The target is the epsilon chain of ATP synthase from Planctomycetota. The binding site lies mainly on β-strands, with a hydrophobic surface bordered by charged residues.

Target sequence: MAQSTYNLDVITPEKIVYSKEVTALVAHGTSGHLGVLAHHTPLVTSLEPGPFKITEPGEKVVTMTLGGGFMEVRGNKVVVLADSVEEQ

The binder is a nanobody (VHH), with this starting sequence: EVQLVESGGGLVQPGGSLRLSCAASDYTISNYIVGWYRQAPGKGREFVAAINSEGITVYADSVKGRFTISRDNSKNTVYLQMNSLRAEDTAVYYCAAVNPDYPYQLYWGQGTQVTVSS

Modelled complex:
Amino acid sequence: MAQSTYNLDVITPEKIVYSKEVTALVAHGTSGHLGVLAHHTPLVTSLEPGPFKITEPGEKVVTMTLGGGFMEVRGNKVVVLADSVEEQ
Amino acid sequence: EVQLVESGGGLVQPGGSLRLSCAASDYTISNYIVGWYRQAPGKGREFVAAINSEGITVYADSVKGRFTISRDNSKNTVYLQMNSLRAEDTAVYYCAAVNPDYPYQLYWGQGTQVTVSS
């Protein structure tokens, strides 16, 4: 069966740094680490600086370091407005 | 394309208040996530606050309790009320908007200067 996915866009003041369908993410929110799977309930949170882990279809993992920011989860889409992104 | 115009910046003494506005003149932005960023001289842009289409807000820790973001969809405008201003709040403040249904482009205003000085 196909994995459930959602659209993830990670945007900095300068550019879109990531825009793909993904199966999961783990971010560093203000209350600790936060995991988002497909069809997650609506959520808006600030993000603390730190690791941002993305799982793509086929279990490929992408990690980046965010300088902090804002994340909205709604309608099977996730938008991250990041202060900065450092890719590994 | 969405065009954003910031206003309300200026010179203010420490402890003072300003209200910034971010207006879109030709587009309805009621469905957009709208945020404020700021950039002090010699530094990168820094997240300040954001509000989504349902009115849910988030703030950077450095401004929480002092700044309030709000929206008035009848005027197609988002506001940033800045109270208890400090010298470290001095920056150019930028409004940014993204439509979460079409998140291919983040729209920016031109910026408005806020200077907090005795």

Numbering is sequential along each chain and follows no antibody scheme. Initially, the binder's CDR1 and CDR2 sit over target Val44, Phe70 and Glu72, its CDR3 reaches Asp9, Ile11 and Lys77, and its framework lies against Pro13. All structures and binding outcomes are computational estimates, and none has been measured. Each variant is compared with its parent, the best design up to that point.

## Variant 1: I56L and L106F

Binder Ile56 in CDR2 rests on target Val44, and Leu106 in CDR3 on target Ile11. Swapping in I56L and L106F is predicted to give a stronger binder, which becomes the parent. Leu56 keeps its contact, while Phe106 extends to target Lys15 and Ile16. The ring's wider coverage may help, although neither mutation is tested alone.

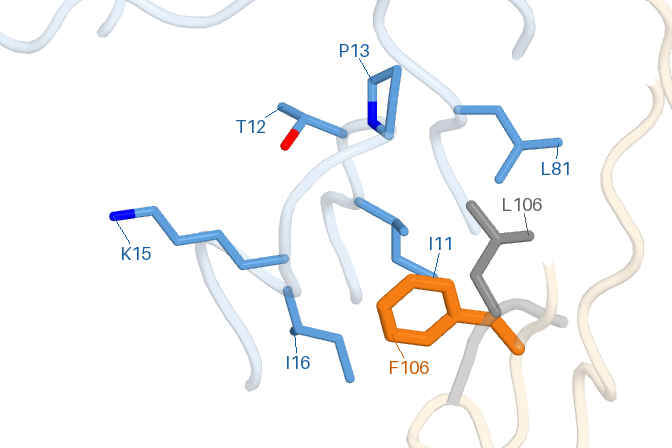
L106F beside target Ile11, Lys15 and Ile16, with the old side chain gray, the new one orange and target residues blue. Throughout, dashed lines are the polar contacts of just the one model drawn; only those that persist from model to model count as bonds in the text.

## Variant 2: I33R and F106M

Binder Ile33 in CDR1 contacts target Phe70, Glu72 and Val79, while Phe106 covers Ile11, Lys15 and Ile16. Predicted affinity is far lower, and the parent stays. No reliable binding arrangement emerges. Placing a charge against a mostly hydrophobic patch and removing a ring could both be costly.

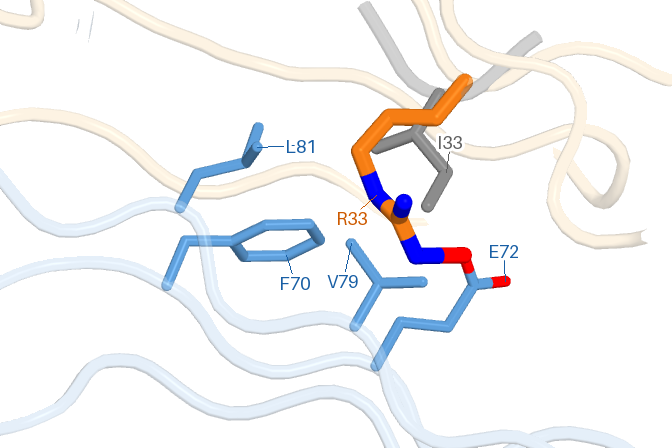
I33R near target Phe70, Glu72, Val79 and Leu81.

## Variant 3: L56F and Y104H

Binder Leu56 lies against target Val44, and Tyr104 in CDR3 only grazes target Ile16. With these mutations, engagement will likely be preserved, and the parent is retained. Phe56 finds no consistent partner, whereas His104 settles onto target Ile16, so a small loss and a small gain may cancel.

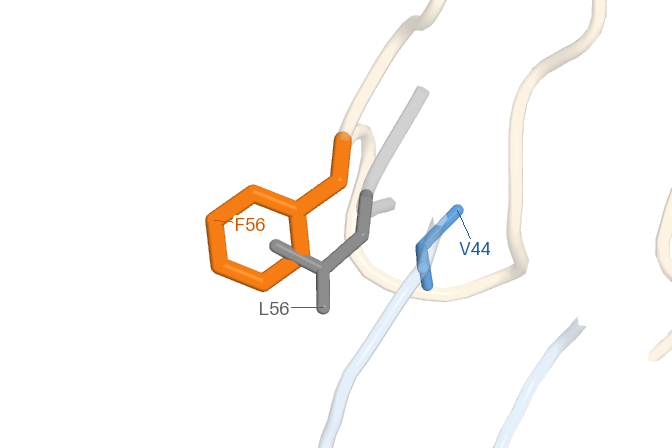
L56F near target Val44.

## Variant 4: V98W and Y104I

Binder Val98 in CDR3 sits against target Ile11, Val79 and Leu81, and Tyr104 brushes Ile16. Modelled binding after these mutations is weaker, so neither is kept. Trp98 trades target Ile11 for Phe70, Ile104 remains peripheral, and binder Phe106 loses target Lys15 and Ile16. The bulky indole may disturb the fit of neighbouring residues.

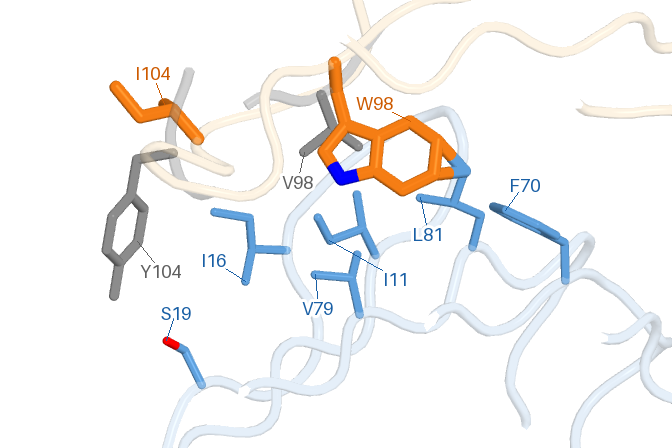
V98W and Y104I among target Ile11, Ile16, Phe70, Val79 and Leu81.

## Variant 5: V58I and Y59Q

In CDR2, binder Val58 contacts target Thr45 and Ser46, while Tyr59 just reaches Ser46. If both mutations are made, the binder is expected to bind worse, and the parent stands. The complex cannot be modelled with confidence. Position 58 may lack room for an extra carbon, but an effect of Gln59 cannot be excluded.

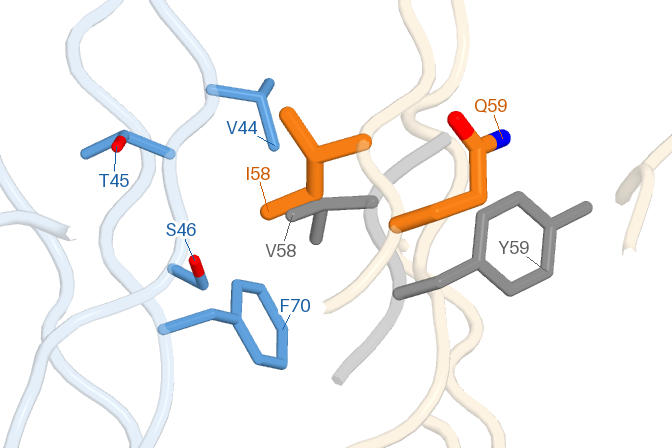
V58I and Y59Q near target Val44, Thr45, Ser46 and Phe70.

## Variant 6: P100F and Y102R

In CDR3, binder Pro100 skims target Glu72, Arg74, Lys77 and Val79, and Tyr102 has no lasting contact. Introducing P100F and Y102R yields a stronger predicted binder and a new parent. Phe100 packs against all four residues, probably using the aliphatic stems of the charged ones. Arg102 stays unengaged, making the ring the likelier contributor.

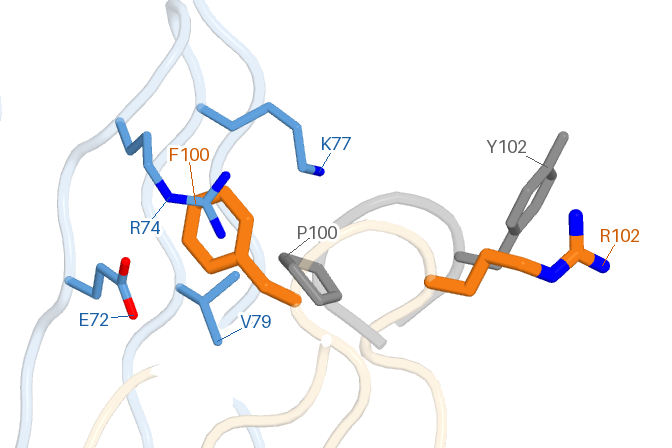
P100F and Y102R, with target Glu72, Arg74, Lys77 and Val79.

## Variant 7: F100P and P103R

Binder Phe100 covers target Glu72, Arg74, Lys77 and Val79, and Pro103 in CDR3 touches Asp9 and Val79. Computed affinity is lower, so the parent remains. Pro100 makes a backbone hydrogen bond to target Lys77, and Arg103 bonds to target Ser19. These polar contacts apparently do not repay the lost packing.

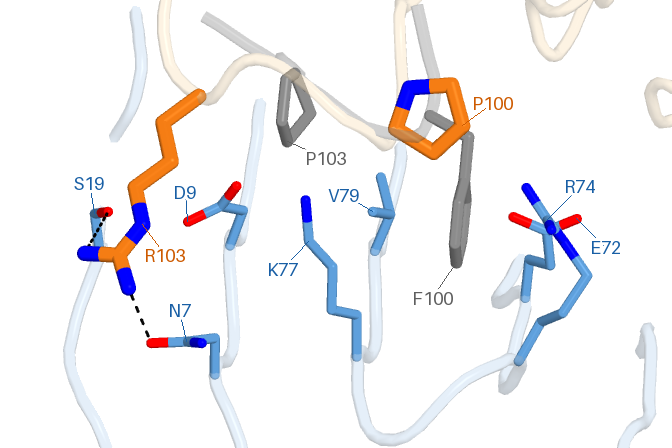
P103R and F100P near target Asp9, Ser19, Glu72, Arg74, Lys77 and Val79.

## Variant 8: F100L and F106L

Binder Phe100 occupies the patch around target Val79, while Phe106 now spans target Ile11, Thr12, Pro13 and Leu81. With leucine at both positions, engagement is predicted to be impaired, and the pair is dropped. Leu100 makes only glancing contact, and Leu106 keeps just target Pro13. Hydrophobicity alone seems insufficient without the breadth of the rings.

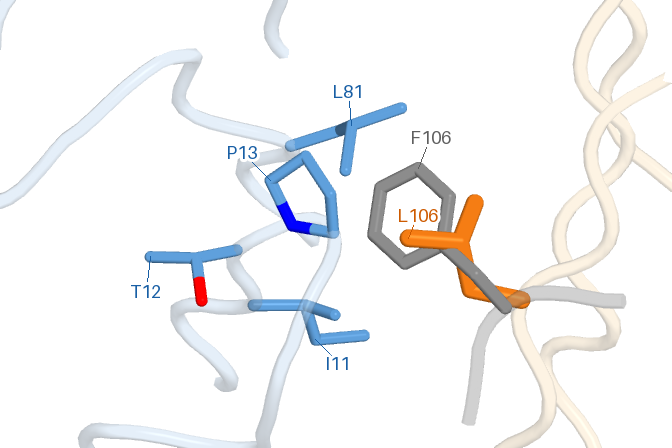
F106L beside target Ile11, Thr12, Pro13 and Leu81.

## Variant 9: I33F and F106L

Binder Ile33 meets target Phe70 and Leu81, and Phe106 lies over Ile11, Thr12, Pro13 and Leu81. Predicted binding is much weaker, leaving the parent in place. No dependable complex is obtained. Because variant 8 still docks with Leu106, Phe33 may add a poor fit in this setting.

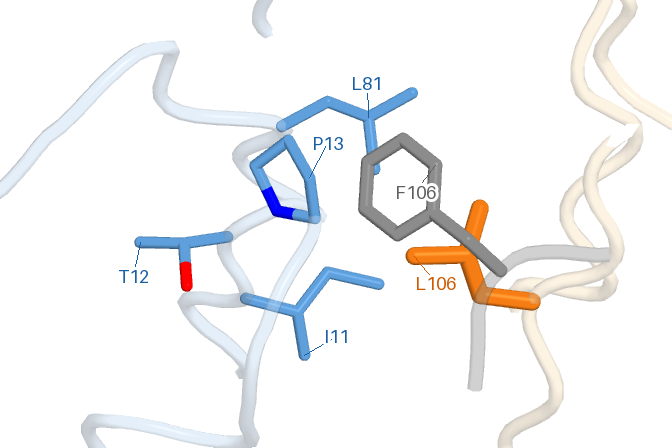
F106L laid onto the parent's pose, near target Ile11, Thr12, Pro13 and Leu81.

## Variant 10: F100P and F106L

These mutations restore the starting residues in place of binder Phe100, by target Val79, and Phe106, by target Pro13. The binder is expected to bind worse, and both phenylalanines stay. Pro100 hardly reaches the target, and Leu106 retains only target Ile11. As in variant 8, reduced packing is the probable cause.

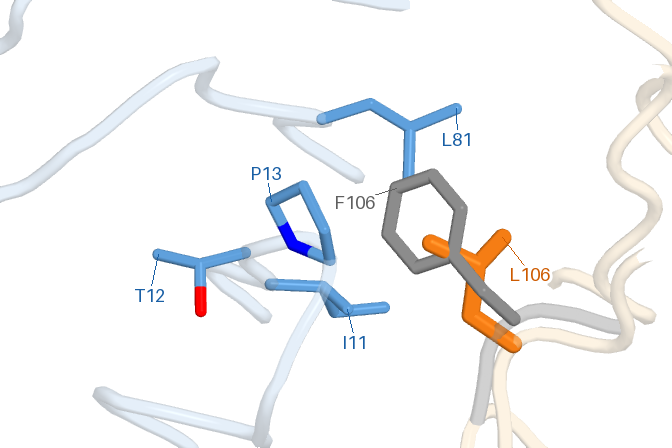
F106L with target Ile11, Thr12, Pro13 and Leu81.

## Variant 11: Y59W and F100Y

Binder Tyr59 grazes target Ser46, and Phe100 contacts Glu72, Arg74, Lys77 and Val79. Swapping in Y59W and F100Y leaves a weaker predicted binder, which is not adopted. Trp59 stays marginal, while Tyr100 keeps the packing and adds a backbone hydrogen bond to target Lys77. Binder Arg102 gains a salt bridge to target Asp9, but Pro103 loses its contacts. These changes do not clearly explain the decline.

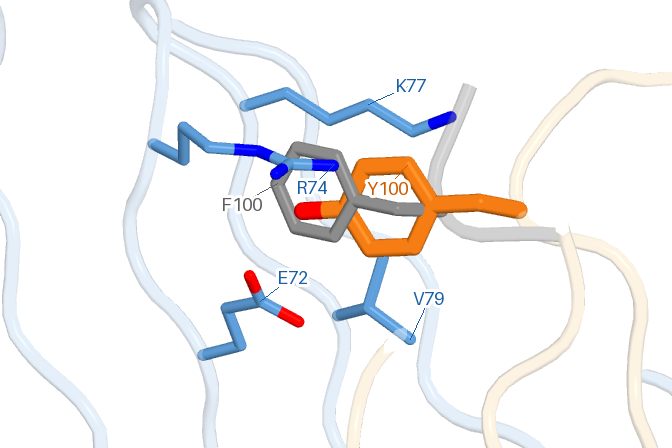
F100Y beside target Glu72, Arg74, Lys77 and Val79.

## Variant 12: Y59L and P103K

Binder Tyr59 sits at the rim by target Ser46, and Pro103 rests on Asp9 and Val79. Predicted affinity is similar, so the parent is unchanged. Lys103 lies along target Asp9, Ile16 and Ser19 and hydrogen-bonds to the serine, while Leu59 remains peripheral. Binder Phe106 loses target Thr12 and Leu81, possibly offsetting the gains.

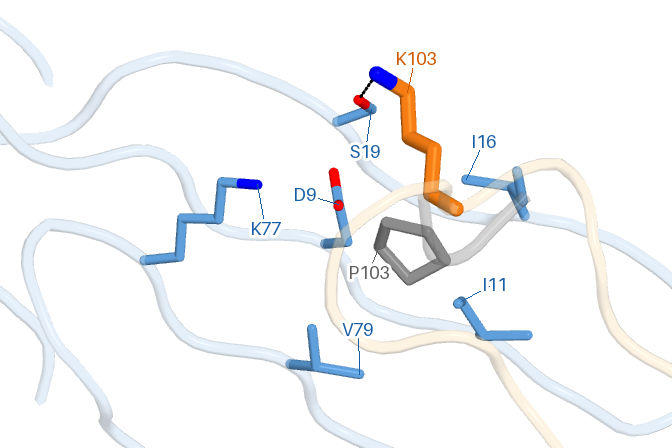
P103K near target Asp9, Ile16, Ser19 and Val79.

## Variant 13: P103R and F106I

Binder Pro103 touches target Asp9 and Val79, and Phe106 covers Ile11, Thr12, Pro13 and Leu81. If the binder takes on this pair, modelled engagement is impaired, and the parent is kept. Arg103 has no stable partner, and Ile106 reaches only target Ile11. Both positions give up packing, which plausibly accounts for the result.

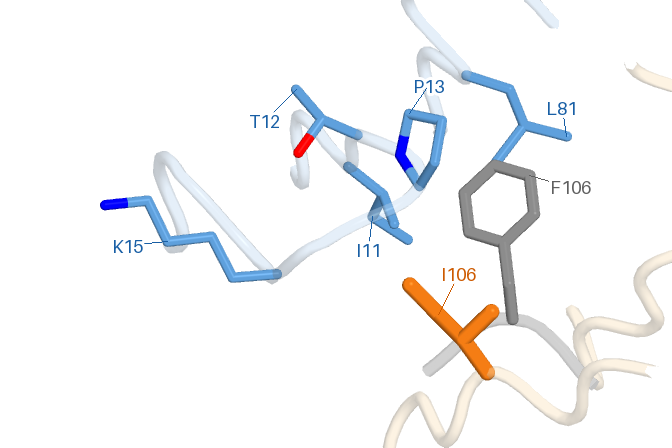
F106I beside target Ile11, Thr12, Pro13 and Leu81.

## Variant 14: I33Y and V58T

Binder Ile33 contacts target Phe70 and Leu81, while Val58 lies against Val44, Thr45, Ser46 and Phe70. Predicted binding after these mutations is far stronger, and the variant becomes the parent. The binder shifts, placing Tyr33 on target Pro13, Phe70 and Leu81, and Thr58 on Gly69 and Phe70. Both new residues hydrogen-bond to target Asp83, while binder Asn52 releases target Glu72. Pairing hydroxyls with a carboxylate beside hydrophobic packing probably favors the new pose, though the two contributions cannot be separated.

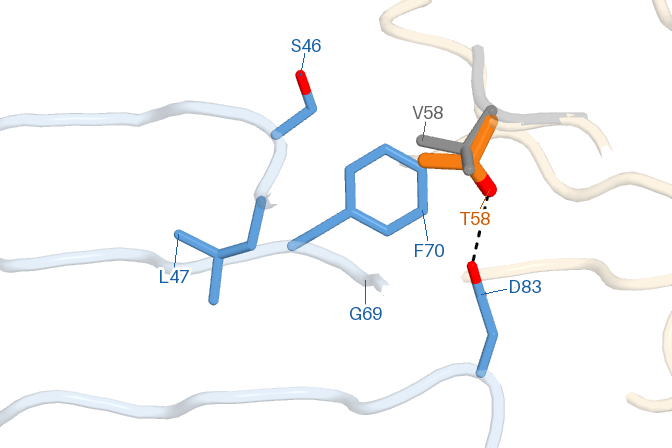
V58T near target Gly69, Phe70 and Asp83, with the old binder laid onto the new pose.

## Variant 15: F100P and F106L

In the shifted pose, binder Phe100 covers target Phe70, Glu72, Val79 and Leu81, and Phe106 lies on Pro13, Glu14 and Lys15. If both are reverted, the binder is expected to bind far worse, so they stay. No credible pose is found, suggesting that the new arrangement also relies on at least one ring.

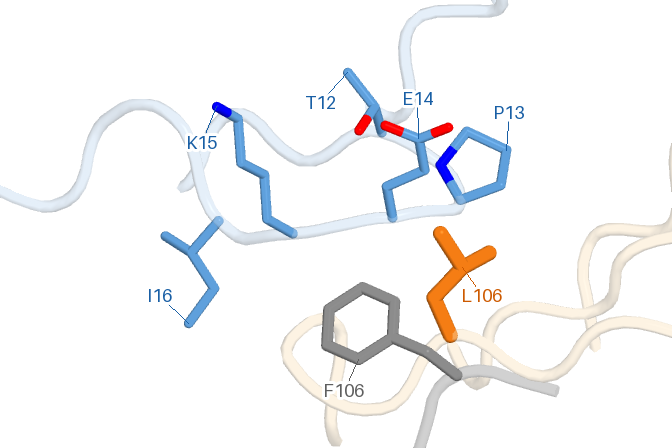
F106L laid onto the parent's pose, near target Pro13, Glu14 and Lys15.

## Variant 16: N99W and F100N

Binder Asn99 in CDR3 brushes target Ile11, and Phe100 sits on the patch between Phe70 and Val79. These substitutions give a much weaker predicted binder and are discarded. Docking is uncertain. Small, polar asparagine probably covers that patch poorly, and Trp99 may also crowd the loop.

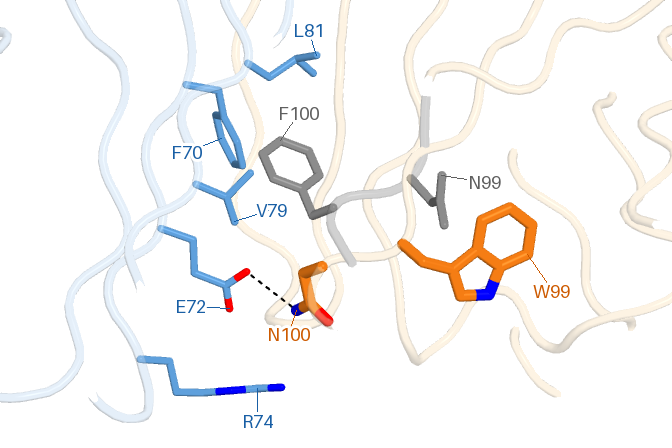
F100N and N99W near target Phe70, Glu72, Val79 and Leu81.

## Variant 17: N52I and F106I

Binder Asn52 in CDR2 rests on target Phe70, and Phe106 on Pro13, Glu14 and Lys15. Computed affinity is far lower, and the parent holds. Without a trustworthy pose, the cause is unclear, though the decline matches every other variant that replaces Phe106.

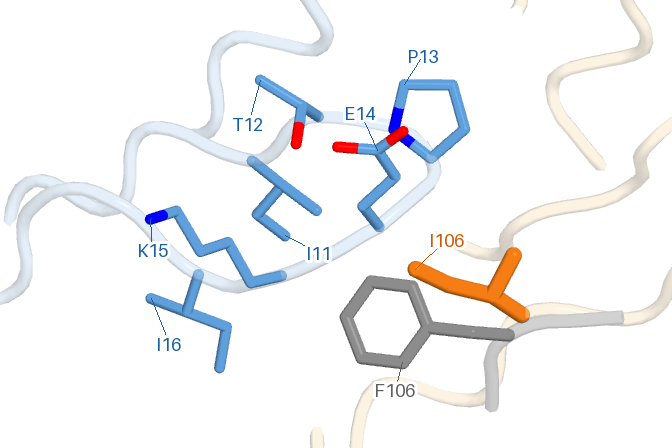
F106I near target Pro13, Glu14 and Lys15.

## Variant 18: Y33L and D101E

Binder Tyr33 contacts target Pro13, Phe70 and Leu81 and bonds to Asp83, while Asp101 in CDR3 forms a salt bridge with Lys77. With both mutations, predicted engagement is severely impaired, and neither is retained. The binder moves, Leu33 lands on target Val44 and Phe70, and Glu101 scarcely reaches target Lys77. Losing both polar anchors probably undermines the parent's arrangement.

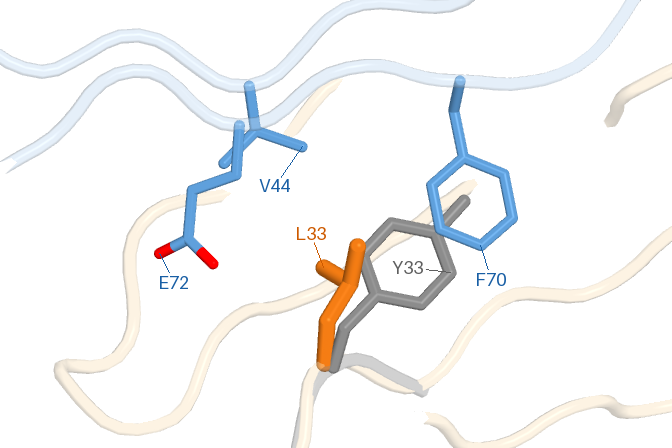
Y33L near target Val44, Phe70 and Glu72, with the old binder laid onto the new pose.

## Final design and target preferences

Variant 14 is the best design overall, carrying I33Y, I56L, V58T, P100F, Y102R and L106F. It is predicted to bind far better than the starting nanobody, with moderate confidence in the modelled interface.

Final sequence: EVQLVESGGGLVQPGGSLRLSCAASDYTISNYYVGWYRQAPGKGREFVAAINSEGLTTYADSVKGRFTISRDNSKNTVYLQMNSLRAEDTAVYYCAAVNFDRPYQFYWGQGTQVTVSS

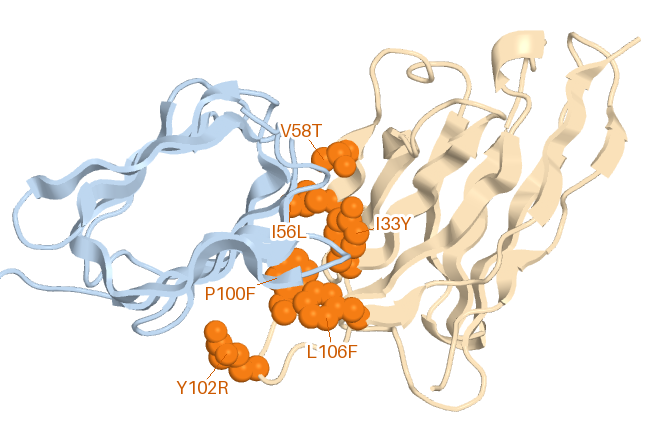
The final complex, with the target pale blue, the binder pale orange and side chains that differ from the start as orange spheres.

The predictions favor broad hydrophobic coverage secured by polar contacts at its edges. Binder positions 100 and 106 suit phenylalanine, the first over target Phe70, Val79 and Leu81, the second along Pro13 to Lys15. Tyr33 and Thr58 together supply packing on target Phe70 and hydroxyls for target Asp83. In support, binder Leu56 covers target Val44, the compact Val98 meets Pro13 and Leu81, and framework Tyr37 and Trp108 flank Pro13. Binder Arg45, Asp101 and Arg102 pair with target Glu14, Lys77 and Asp9, respectively.

The predictions disfavor smaller or non-aromatic side chains at binder positions 100 and 106. Variants with arginine, phenylalanine or leucine at 33, isoleucine at 58, or tryptophan at 98 also fare worse, and added polar contacts do not reliably make up for lost packing. Because all mutations come in pairs, these single-position preferences remain inferences.